Client: The target is a HEPN domain-containing protein from Gammaproteobacteria: MAIKIPFTNREMKNAWDQNLRAVLQVKEQDRTNAHRLLLFYAVECGLKALIMKVKRQSRTDGLDSDILTHDINKLLKELHAQGDLVLRRTQMVPIKKNNRKSKDTRTVEPKDFNQMWRYGGQSTGGLSDKEIEAKLLKIVEWIKFELKKT

The starting design is an 81-residue minibinder: GESIEEILEKYLKNNPDLKNYLRKFVKALEEGDRDFLEQYGFPDLKYVAEEYKDFLPKEIFEALKKVLEMLMEEIKKFLSQ

Predicted structure:
């Protein structure tokens, strides 16, 4: 059994605010996938902070292991978010197999968008990186609204 | 029965991001955009129902499944030419 580092609700909110601020300081047209990676983390931390608020948990180790995840859709489901906030799968450019004429297709699930952007990948499916960014920003606005409620 | 566009407007009116996403495929069919449909058609649409099954009311989800089936059939017909 691996012991994970516990974080407080305040630390989660700090991560949400700091990552979001770093992104919003950059004009939309100047943002890169590095900024989208930070936006991904901002959304993840914001949703976790909101879950901790709803469940009255001060520490992340008080949450179910299913909630300690990068799966933004799972966090949204836990919070009963509307369907219009759901992230969709995308695809990266297929890559050539060793010595082969065929290529590996690369479907990327939303929980792995951070990995895609961390290692220089980009979305080329029916959704662009900018479209994914726009959806994450819609989730940001929802998180802001929900955090202001008592 | 109902056309794809009628289902989108009737049942997905309150889910505009999803509606607009599916309209990309309708537009690609109308314009004959073979490259788009070959690259992104079946694999993306196949997984859309799975992503939304826990987020939509039953009636809306059933309509989504119906329009996805209709879209995938039309894309299959187009690409088989």
């Amino acid at each position: 059994m691996a012991i994970k580092i516990p974080f407080t609700n305040r630390e989660m909110k700090n991560a949400w605010d700091q990552n979001l601020r770093a992104v919003l300081q950059v004009k939309e047209q100047d943002r890169t996938n590095a900024h989208r990676l930070l936006l991904f983390y901002a959304v993840e931390c914001g949703l976790k902070a909101l879950i901790m608020k709803v469940k009255r948990q001060s520490r992340t180790d008080g949450l179910d292991s299913d909630i300690l995840t990068h799966d933004i859709n799972k966090l949204l489901k836990e919070l009963h978010a509307q369907g219009d906030l759901v992230l969709r799968r995308t695809q990266m450019v297929p890559i050539k197999k060793n010595n082969r004429k065929s290529k590996d297709t690369r479907t990327v699930e939303p929980k792995d968008f951070n990995q895609m952007w961390r290692y220089g990948g980009q979305s080329t499916g029916g959704l662009s990186d900018k479209e994914i960014e726009a959806k994450l920003l819609k989730i940001v606005e929802w998180i802001k609204f929900e955090l202001k409620k008592t | 029965g109902e056309s794809i566009e009628e289902i989108l407007e009737k049942y997905l009116k309150n889910n505009p991001d999803l509606k607009n996403y599916l309209r990309k495929f309708v537009k690609a069919l109308e314009e004959g955009d073979r490259d788009f449909l070959e690259q992104y058609g079946f694999p993306d649409l196949k997984y859309v129902a799975e992503e939304y099954k826990d987020f939509l009311p039953k009636e809306i989800f059933e309509a989504l499944k119906k329009v996805l089936e209709m879209l995938m059939e039309e894309i299959k017909k187009f690409l088989s030419q």

What does the site look like?

Consultant: It centres on a target loop carrying Val86, Arg88 and Arg89. Around it lie Lys77, Asp84, Glu131, Lys135 and a loop from Thr124 to Leu127. The binder residues we discuss are numbered 55 or below; higher numbers are the target's. All structures and effects on binding are a prediction model's presumably reasonable guesses, not measurements. Each step edits the template, the best design so far.

Client: Tyr40 hydrogen-bonds to the target's Thr124 backbone, and Glu51 forms a salt bridge with Arg89. Can you tell me whether Tyr40His with Glu51Asp damages the interface?

Consultant: No, predicted binding holds about level, and the template stays. His40 bonds to the backbone of Gly125 and Gly126 instead, while Asp51 keeps the bridge and adds a bond to Arg89's backbone. The exchange seems roughly even.

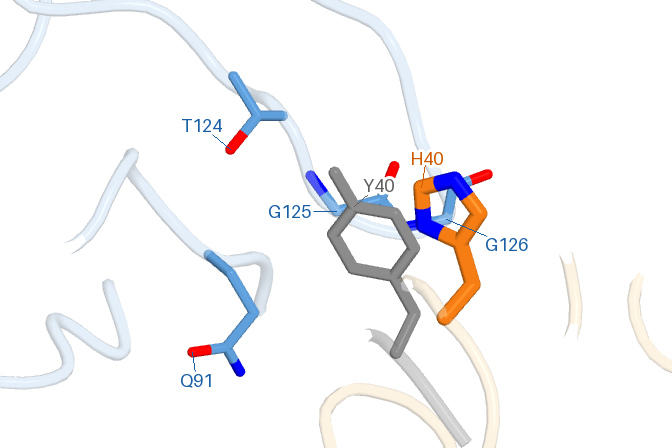
Tyr40His near target Thr124, Gly125 and Gly126, with the old side chain gray, the new one orange and target residues blue. Here and below, any dashes link polar atoms that lie close in one sampled model; only those that persist from model to model count as bonds in the text.

Client: Tyr21 rests against target Arg88, Gly126 and Leu127; Lys24 bonds to Gly126's backbone and pairs with Glu131. Is Tyr21Gln with Lys24Gln harmful or helpful?

Consultant: Very harmful, by prediction. No reliable bound arrangement emerges. Losing an aromatic surface and a positive charge together may be the cause, but their shares are unknown.

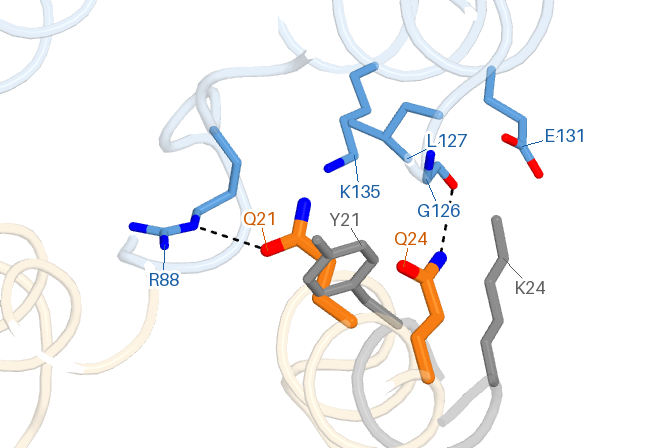
Tyr21Gln and Lys24Gln near target Arg88, Gly126, Leu127 and Glu131.

Client: Next come Tyr21Lys, Tyr47Phe, Glu50Met and Glu51Met. Tyr21 meets target Arg88, Tyr47 and Glu51 meet Arg89, and Glu50 has no steady partner. How would you characterise the impact?

Consultant: The modelled bound state is greatly destabilised, with the binder's placement uncertain. Adding positive charge and removing acids near two arginines is a plausible cause.

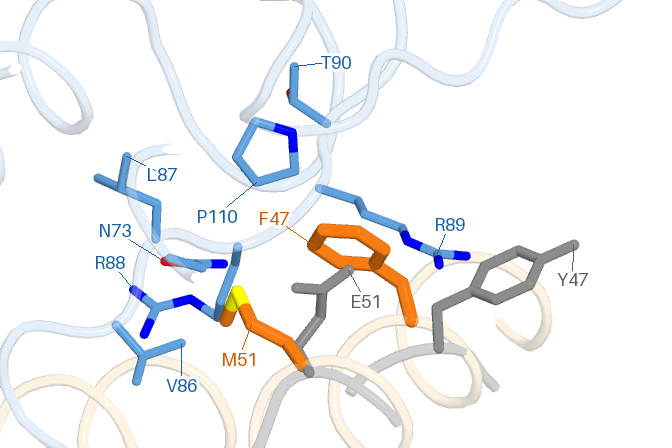
Glu51Met and Tyr47Phe overlaid on the earlier pose, near target Arg88 and Arg89.

Client: Tyr52 lies against target Val86 and hydrogen-bonds to Arg88. Does Tyr52Phe, with Glu51His at the Arg89 bridge, tend to improve or spoil binding?

Consultant: It is predicted to spoil it badly, leaving no dependable pose. The hydroxyl and the acid both disappear, presumably loosening the hold on both arginines.

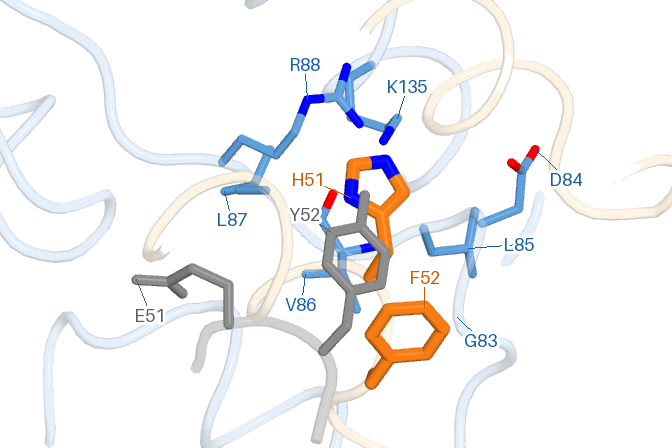
Glu51His and Tyr52Phe overlaid on the earlier pose, near target Val86 and Arg88.

Client: Phe55 nestles among target Leu76, Lys77, Gly83 and Val86. Does Phe55Ala, with Glu51Arg opposite Arg89, reduce binding?

Consultant: Yes, expected binding falls sharply, and the binder finds no clear position. Arginine facing arginine probably repels, and alanine cannot fill the ring's space.

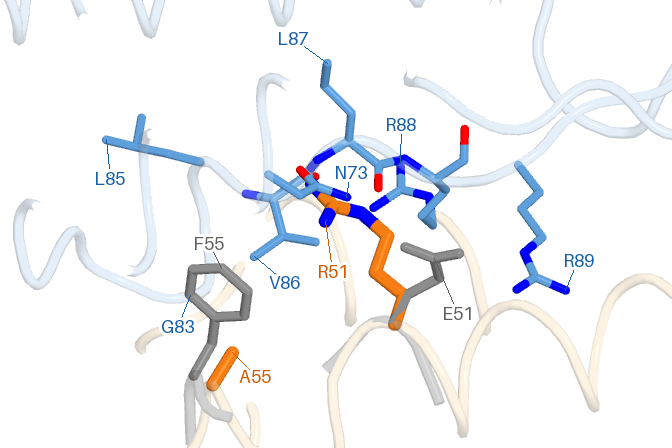
Glu51Arg and Phe55Ala overlaid on the earlier pose, near target Gly83, Val86 and Arg89.

Client: Asn15 grazes target Gly83 and Asp84, Tyr40 and Asp44 bond to the Thr124 and Gly126 backbones respectively, and Glu51 pairs with Arg89. Are Asn15Phe, Tyr40Lys, Asp44Glu and Glu51Asp tolerated without loss of affinity?

Consultant: Yes, and predicted affinity even improves, so all four enter the template. Phe15, in a loop, settles against Gly83 and Asp84, and Leu18 gains a backbone bond to Asp84. Lys40 touches Gly125, Glu44 keeps the Gly126 bond while reaching Gln91, and Asp51 retains the bridge. A closer fit around Asp84 may help, though no edit is isolated.

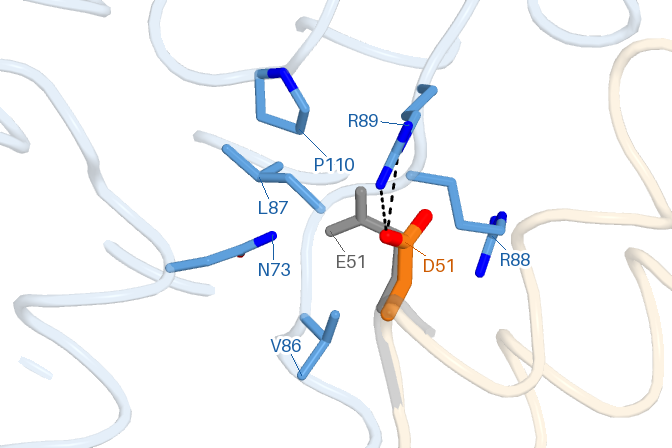
Glu51Asp near target Arg88, Arg89 and Pro110.

Client: Lys24 still holds target Gly126 and Glu131, and Tyr52 holds Val86 and Arg88. Would Lys24Val with Tyr52Asn damage the interface?

Consultant: Yes, binding is predicted to suffer severely, with no trustworthy pose. Valine cannot form the salt bridge, and asparagine is probably too short to replace tyrosine.

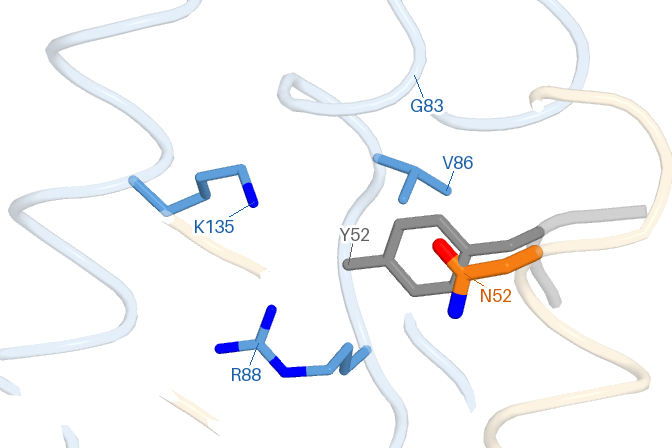
Tyr52Asn near target Val86 and Arg88.

Client: Lys24Glu reverses the charge facing target Glu131, and Phe36Met replaces a helix 3 residue that just brushes Gly126. Harmful or helpful?

Consultant: Harmful, the prediction suggests. Neither new residue makes steady contact, and Tyr21 slips off Leu127. Losing lysine's bonds, perhaps with repulsion from Glu131, is a likely contributor.

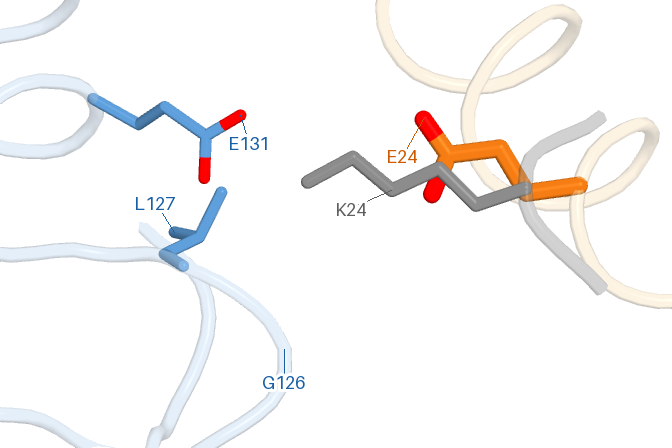
Lys24Glu near target Gly126, Leu127 and Glu131.

Client: In helix 2, Asp17 bridges target Arg88 and Lys135, its backbone bonding to Asp84, while Tyr21 covers Arg88 and Leu127. How do Asp17Glu and Tyr21Phe affect the bound state?

Consultant: The computed bound state is destabilised. Glu17 keeps only Lys135, Phe21 keeps only Arg88, and Leu18 loses its Asp84 bond. This patch seems sensitive even to conservative changes.

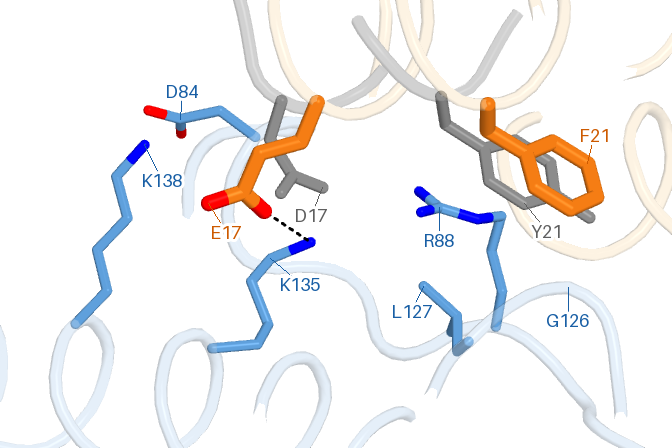
Asp17Glu and Tyr21Phe near target Asp84, Arg88, Leu127 and Lys135.

Client: Tyr21Gln removes that ring from target Arg88 and Leu127, and Phe36Ser shrinks the residue skimming Gly126. Does the pair tend to improve or spoil binding?

Consultant: It spoils predicted binding greatly. Gln21 hydrogen-bonds to Arg88 but misses Leu127, and Ser36 has no steady partner. Arg88 gains a bridge to Glu44 while losing its bonds to Asp17 and Tyr52, so the ring may help position that arginine.

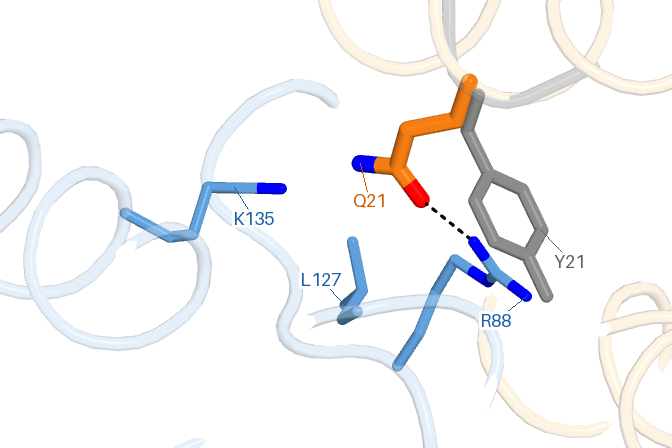
Tyr21Gln near target Arg88, Leu127 and Lys135.

Client: Lys24 holds target Gly126 and Glu131, Lys40 touches Gly125, Tyr47 leans on Arg89 and Thr107, and Asp51 bridges Arg89. Do Lys24Arg, Lys40Phe, Tyr47Phe and Asp51Glu reduce binding?

Consultant: Yes, they are expected to reduce it. Arg24 and Glu51 keep the bridges, and Phe40 spreads over Thr124 to Gly126, but Phe47 lacks the Thr107 contact and Tyr21 loses Leu127. These modest shifts don't clearly explain the decline.

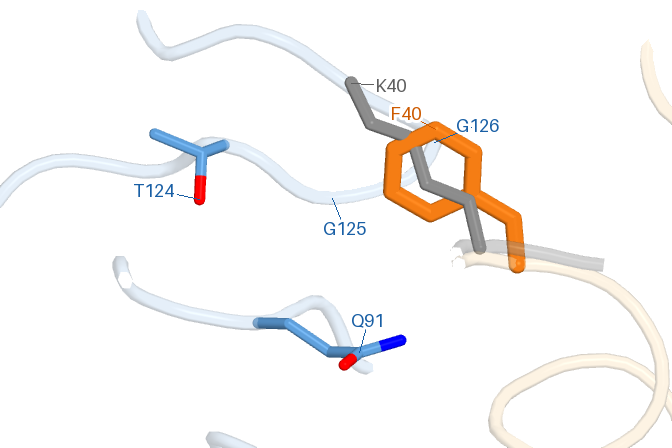
Lys40Phe near target Thr124, Gly125 and Gly126.

Client: Phe15 covers target Gly83 and Asp84, and Tyr47 covers Arg89 and Thr107. Are Phe15Ala and Tyr47Ala tolerated?

Consultant: No, predicted affinity drops. Ala15 reaches only Asp84, and Ala47 hardly meets Arg89. Reduced packing at either position could be responsible.

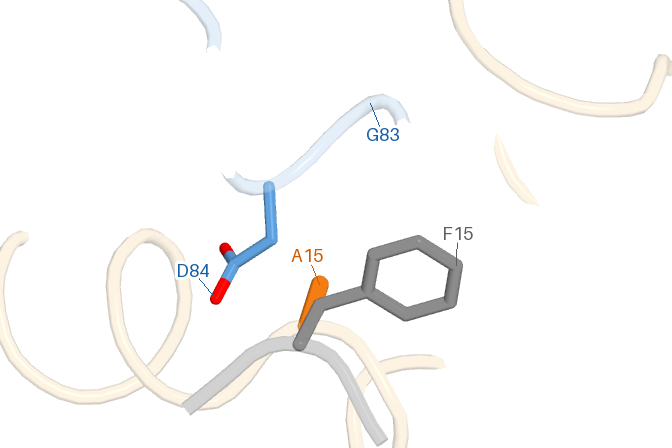
Phe15Ala near target Gly83 and Asp84.

Client: Glu44, in a loop, touches target Gln91 and Gly125 and bonds to Gly126. Can you tell me whether Glu44Gly, with Phe15Tyr beside Gly83 and Asp84, damages the interface?

Consultant: No, it is predicted to benefit binding, and both edits join the template. Tyr15 keeps the same partners, while Gly44 only grazes Gly126. The contacts don't explain the gain; glycine might let the loop relax.

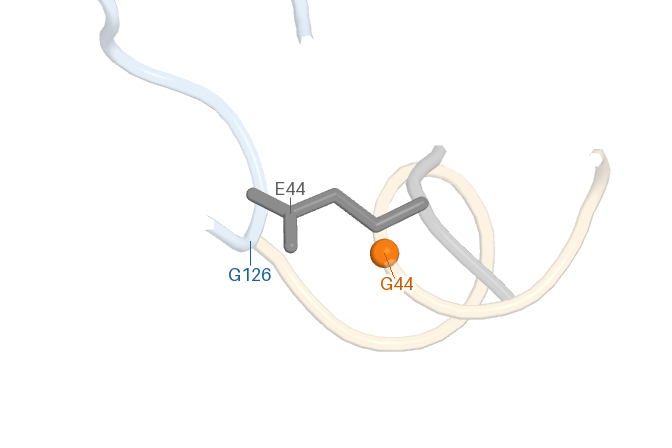
Glu44Gly near target Gly126, with the old binder overlaid on the new pose.

Client: Leu18's backbone bonds to target Asp84, while Val48 in helix 4 has no steady target contact. Is Leu18Thr with Val48Ile harmful or helpful?

Consultant: Very harmful, apparently: the modelled binder has no convincing placement. Target contacts alone don't account for this. These side chains may support the binder's own helix packing.

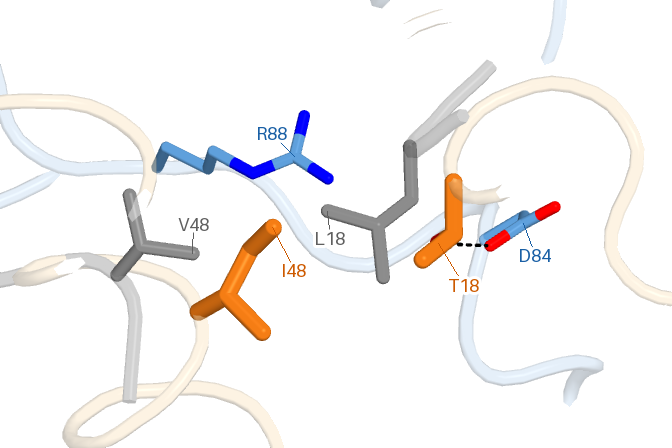
Leu18Thr and Val48Ile near target Asp84 and Arg88.

Client: Asp54 pairs with target Lys77, and its loop neighbour Phe55 now touches Asn73, Lys77 and Val86. How would you characterise Asp54Gln with Phe55Thr?

Consultant: The predicted bound state is destabilised. Gln54 offers Lys77 a hydrogen bond in place of the bridge, and Thr55 reaches only Val86. Threonine probably covers too little of this patch.

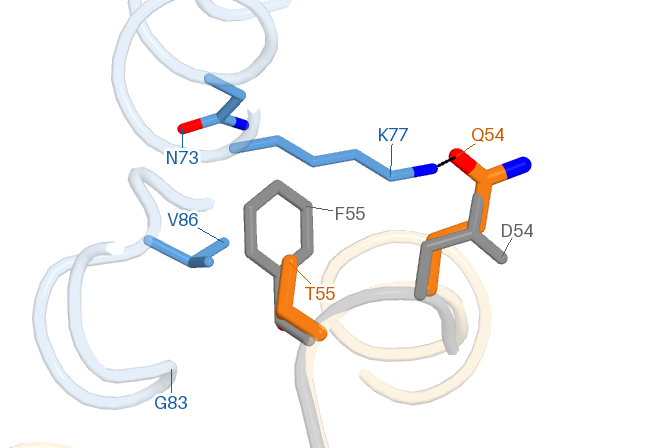
Phe55Thr and Asp54Gln near target Asn73, Lys77 and Val86.

Client: Pro16 brushes target Asp84, and Asp17 now bridges Arg88, Lys135 and Lys138. Does Pro16Thr with Asp17Phe tend to improve or spoil binding?

Consultant: It spoils computed binding severely. Both new residues bond to Asp84 through their backbones, and Phe17 lies against Ala134 and Lys135. But the bridges vanish, as does Tyr52's bond to Arg88. Packing seems a poor substitute for charge here.

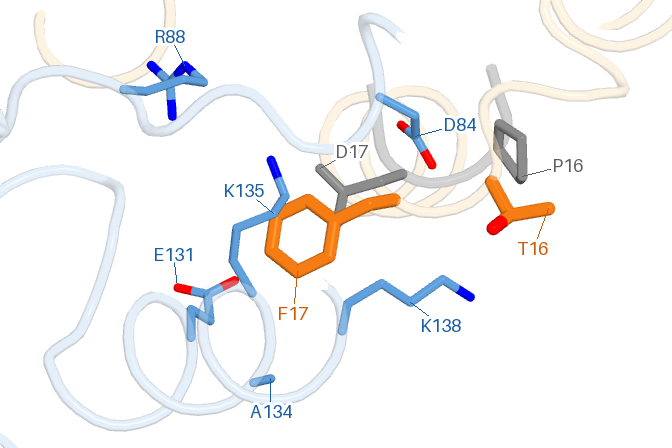
Asp17Phe and Pro16Thr near target Asp84, Arg88, Lys135 and Lys138.

Client: This step combines Asp17Glu at that basic cluster with Lys24Ala, Lys40Ala and Glu50Asn. Lys24 holds target Gly126 and Glu131, Lys40 touches Gly125, and Glu50 now bridges Arg89. Does it reduce binding?

Consultant: Yes, predicted binding falls steeply. Glu17 keeps Arg88 and Lys135 but misses Lys138, and both it and Leu18 lose their backbone bonds to Asp84. The other new residues make little or no contact. Several weakened anchors probably add up.

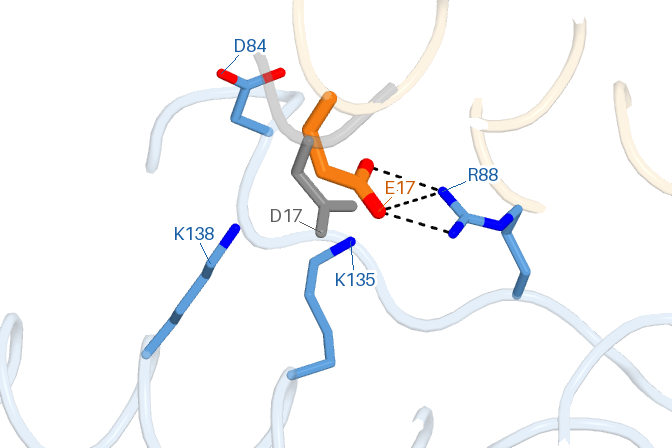
Asp17Glu near target Asp84, Arg88, Lys135 and Lys138.

Client: Leu18 bonds to target Asp84, and Tyr52 engages Val86 and Arg88. Is Leu18Gly with Tyr52Phe tolerated without loss of affinity?

Consultant: No, a large loss is expected, and the pose becomes uncertain. Glycine may weaken helix 2, while phenylalanine lacks the hydroxyl for Arg88.

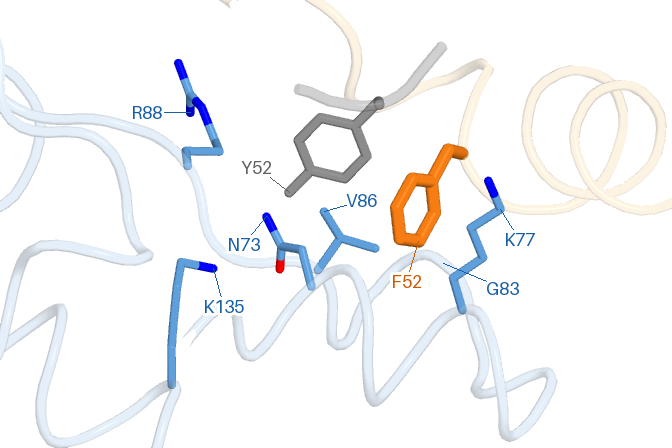
Tyr52Phe near target Val86 and Arg88.

Client: Tyr47 rests on target Arg89 and Thr107, and Asp54 bridges Lys77. Would Tyr47Glu with Asp54Gly damage the interface?

Consultant: No, predicted binding benefits, and both edits enter the template. Glu47 lies along Arg89 and bonds to it through its own backbone, while Gly54 scarcely reaches Lys77. Phe42 gains contact with Gln91 and Gly125, and Val48 with Arg88, although Glu50's bridge and Lys40's packing on Gly125 go. An acid near Arg89 or a slight reseating of the binder may explain it.

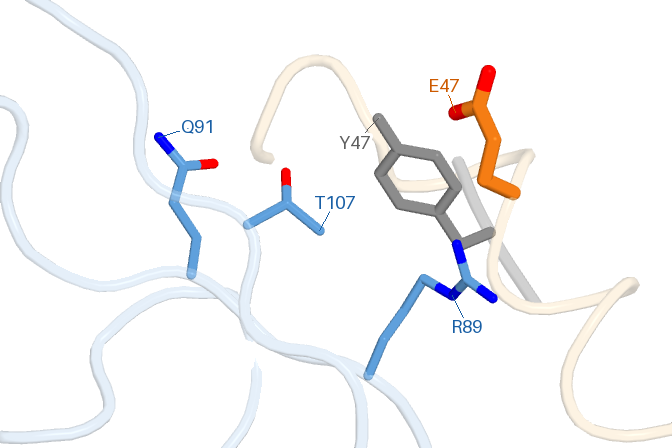
Tyr47Glu near target Arg89, Gln91 and Thr107.

Client: Which design comes out best overall?

Consultant: The template from that step: GESIEEILEKYLKNYPDLKNYLRKFVKALEEGDRDFLEQKGFPGLKEVAEDYKGFLPKEIFEALKKVLEMLMEEIKKFLSQ

It carries Asn15Tyr, Tyr40Lys, Asp44Gly, Tyr47Glu, Glu51Asp and Asp54Gly. It is predicted to bind far better than the start, with a confidently modelled interface.

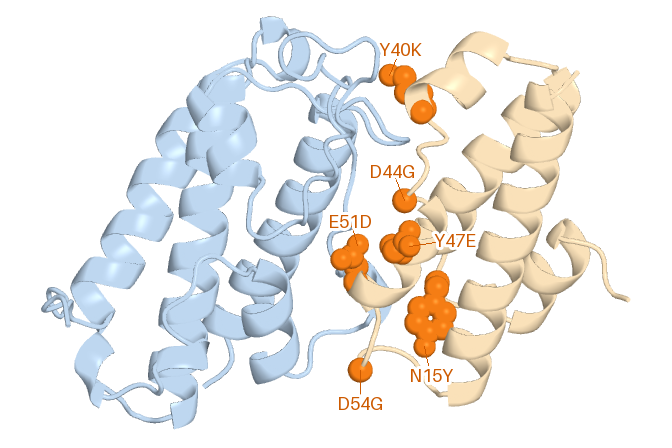
The whole final complex, with the target pale blue, the binder pale orange and side chains that differ from the start as orange spheres.

Client: So what does this target want from a binder?

Consultant: Every step combines edits, so preferences at single positions are inferences. The predictions favor surrounding target Arg88 with binder Asp17, Tyr21 and Tyr52: a short acid that also reaches Lys135 and Lys138, a ring that extends to Leu127, and another whose hydroxyl can bond to the arginine. They favor acids at 47 and 51 beside target Arg89, Lys24 opposite Glu131, Phe55 over Lys77 and Val86, and an aromatic residue at 15 beside Asp84. Leu18 and Val48 seem worth keeping, possibly for the fold.

Position 40 appears more permissive, and loop positions 44 and 54 accept glycine despite losing bonds. The predictions disfavor placing positive charges against the target's arginines, removing the charge at 24, lengthening or neutralising Asp17, shrinking Phe55, and replacing Tyr21 or Tyr52, even with phenylalanine.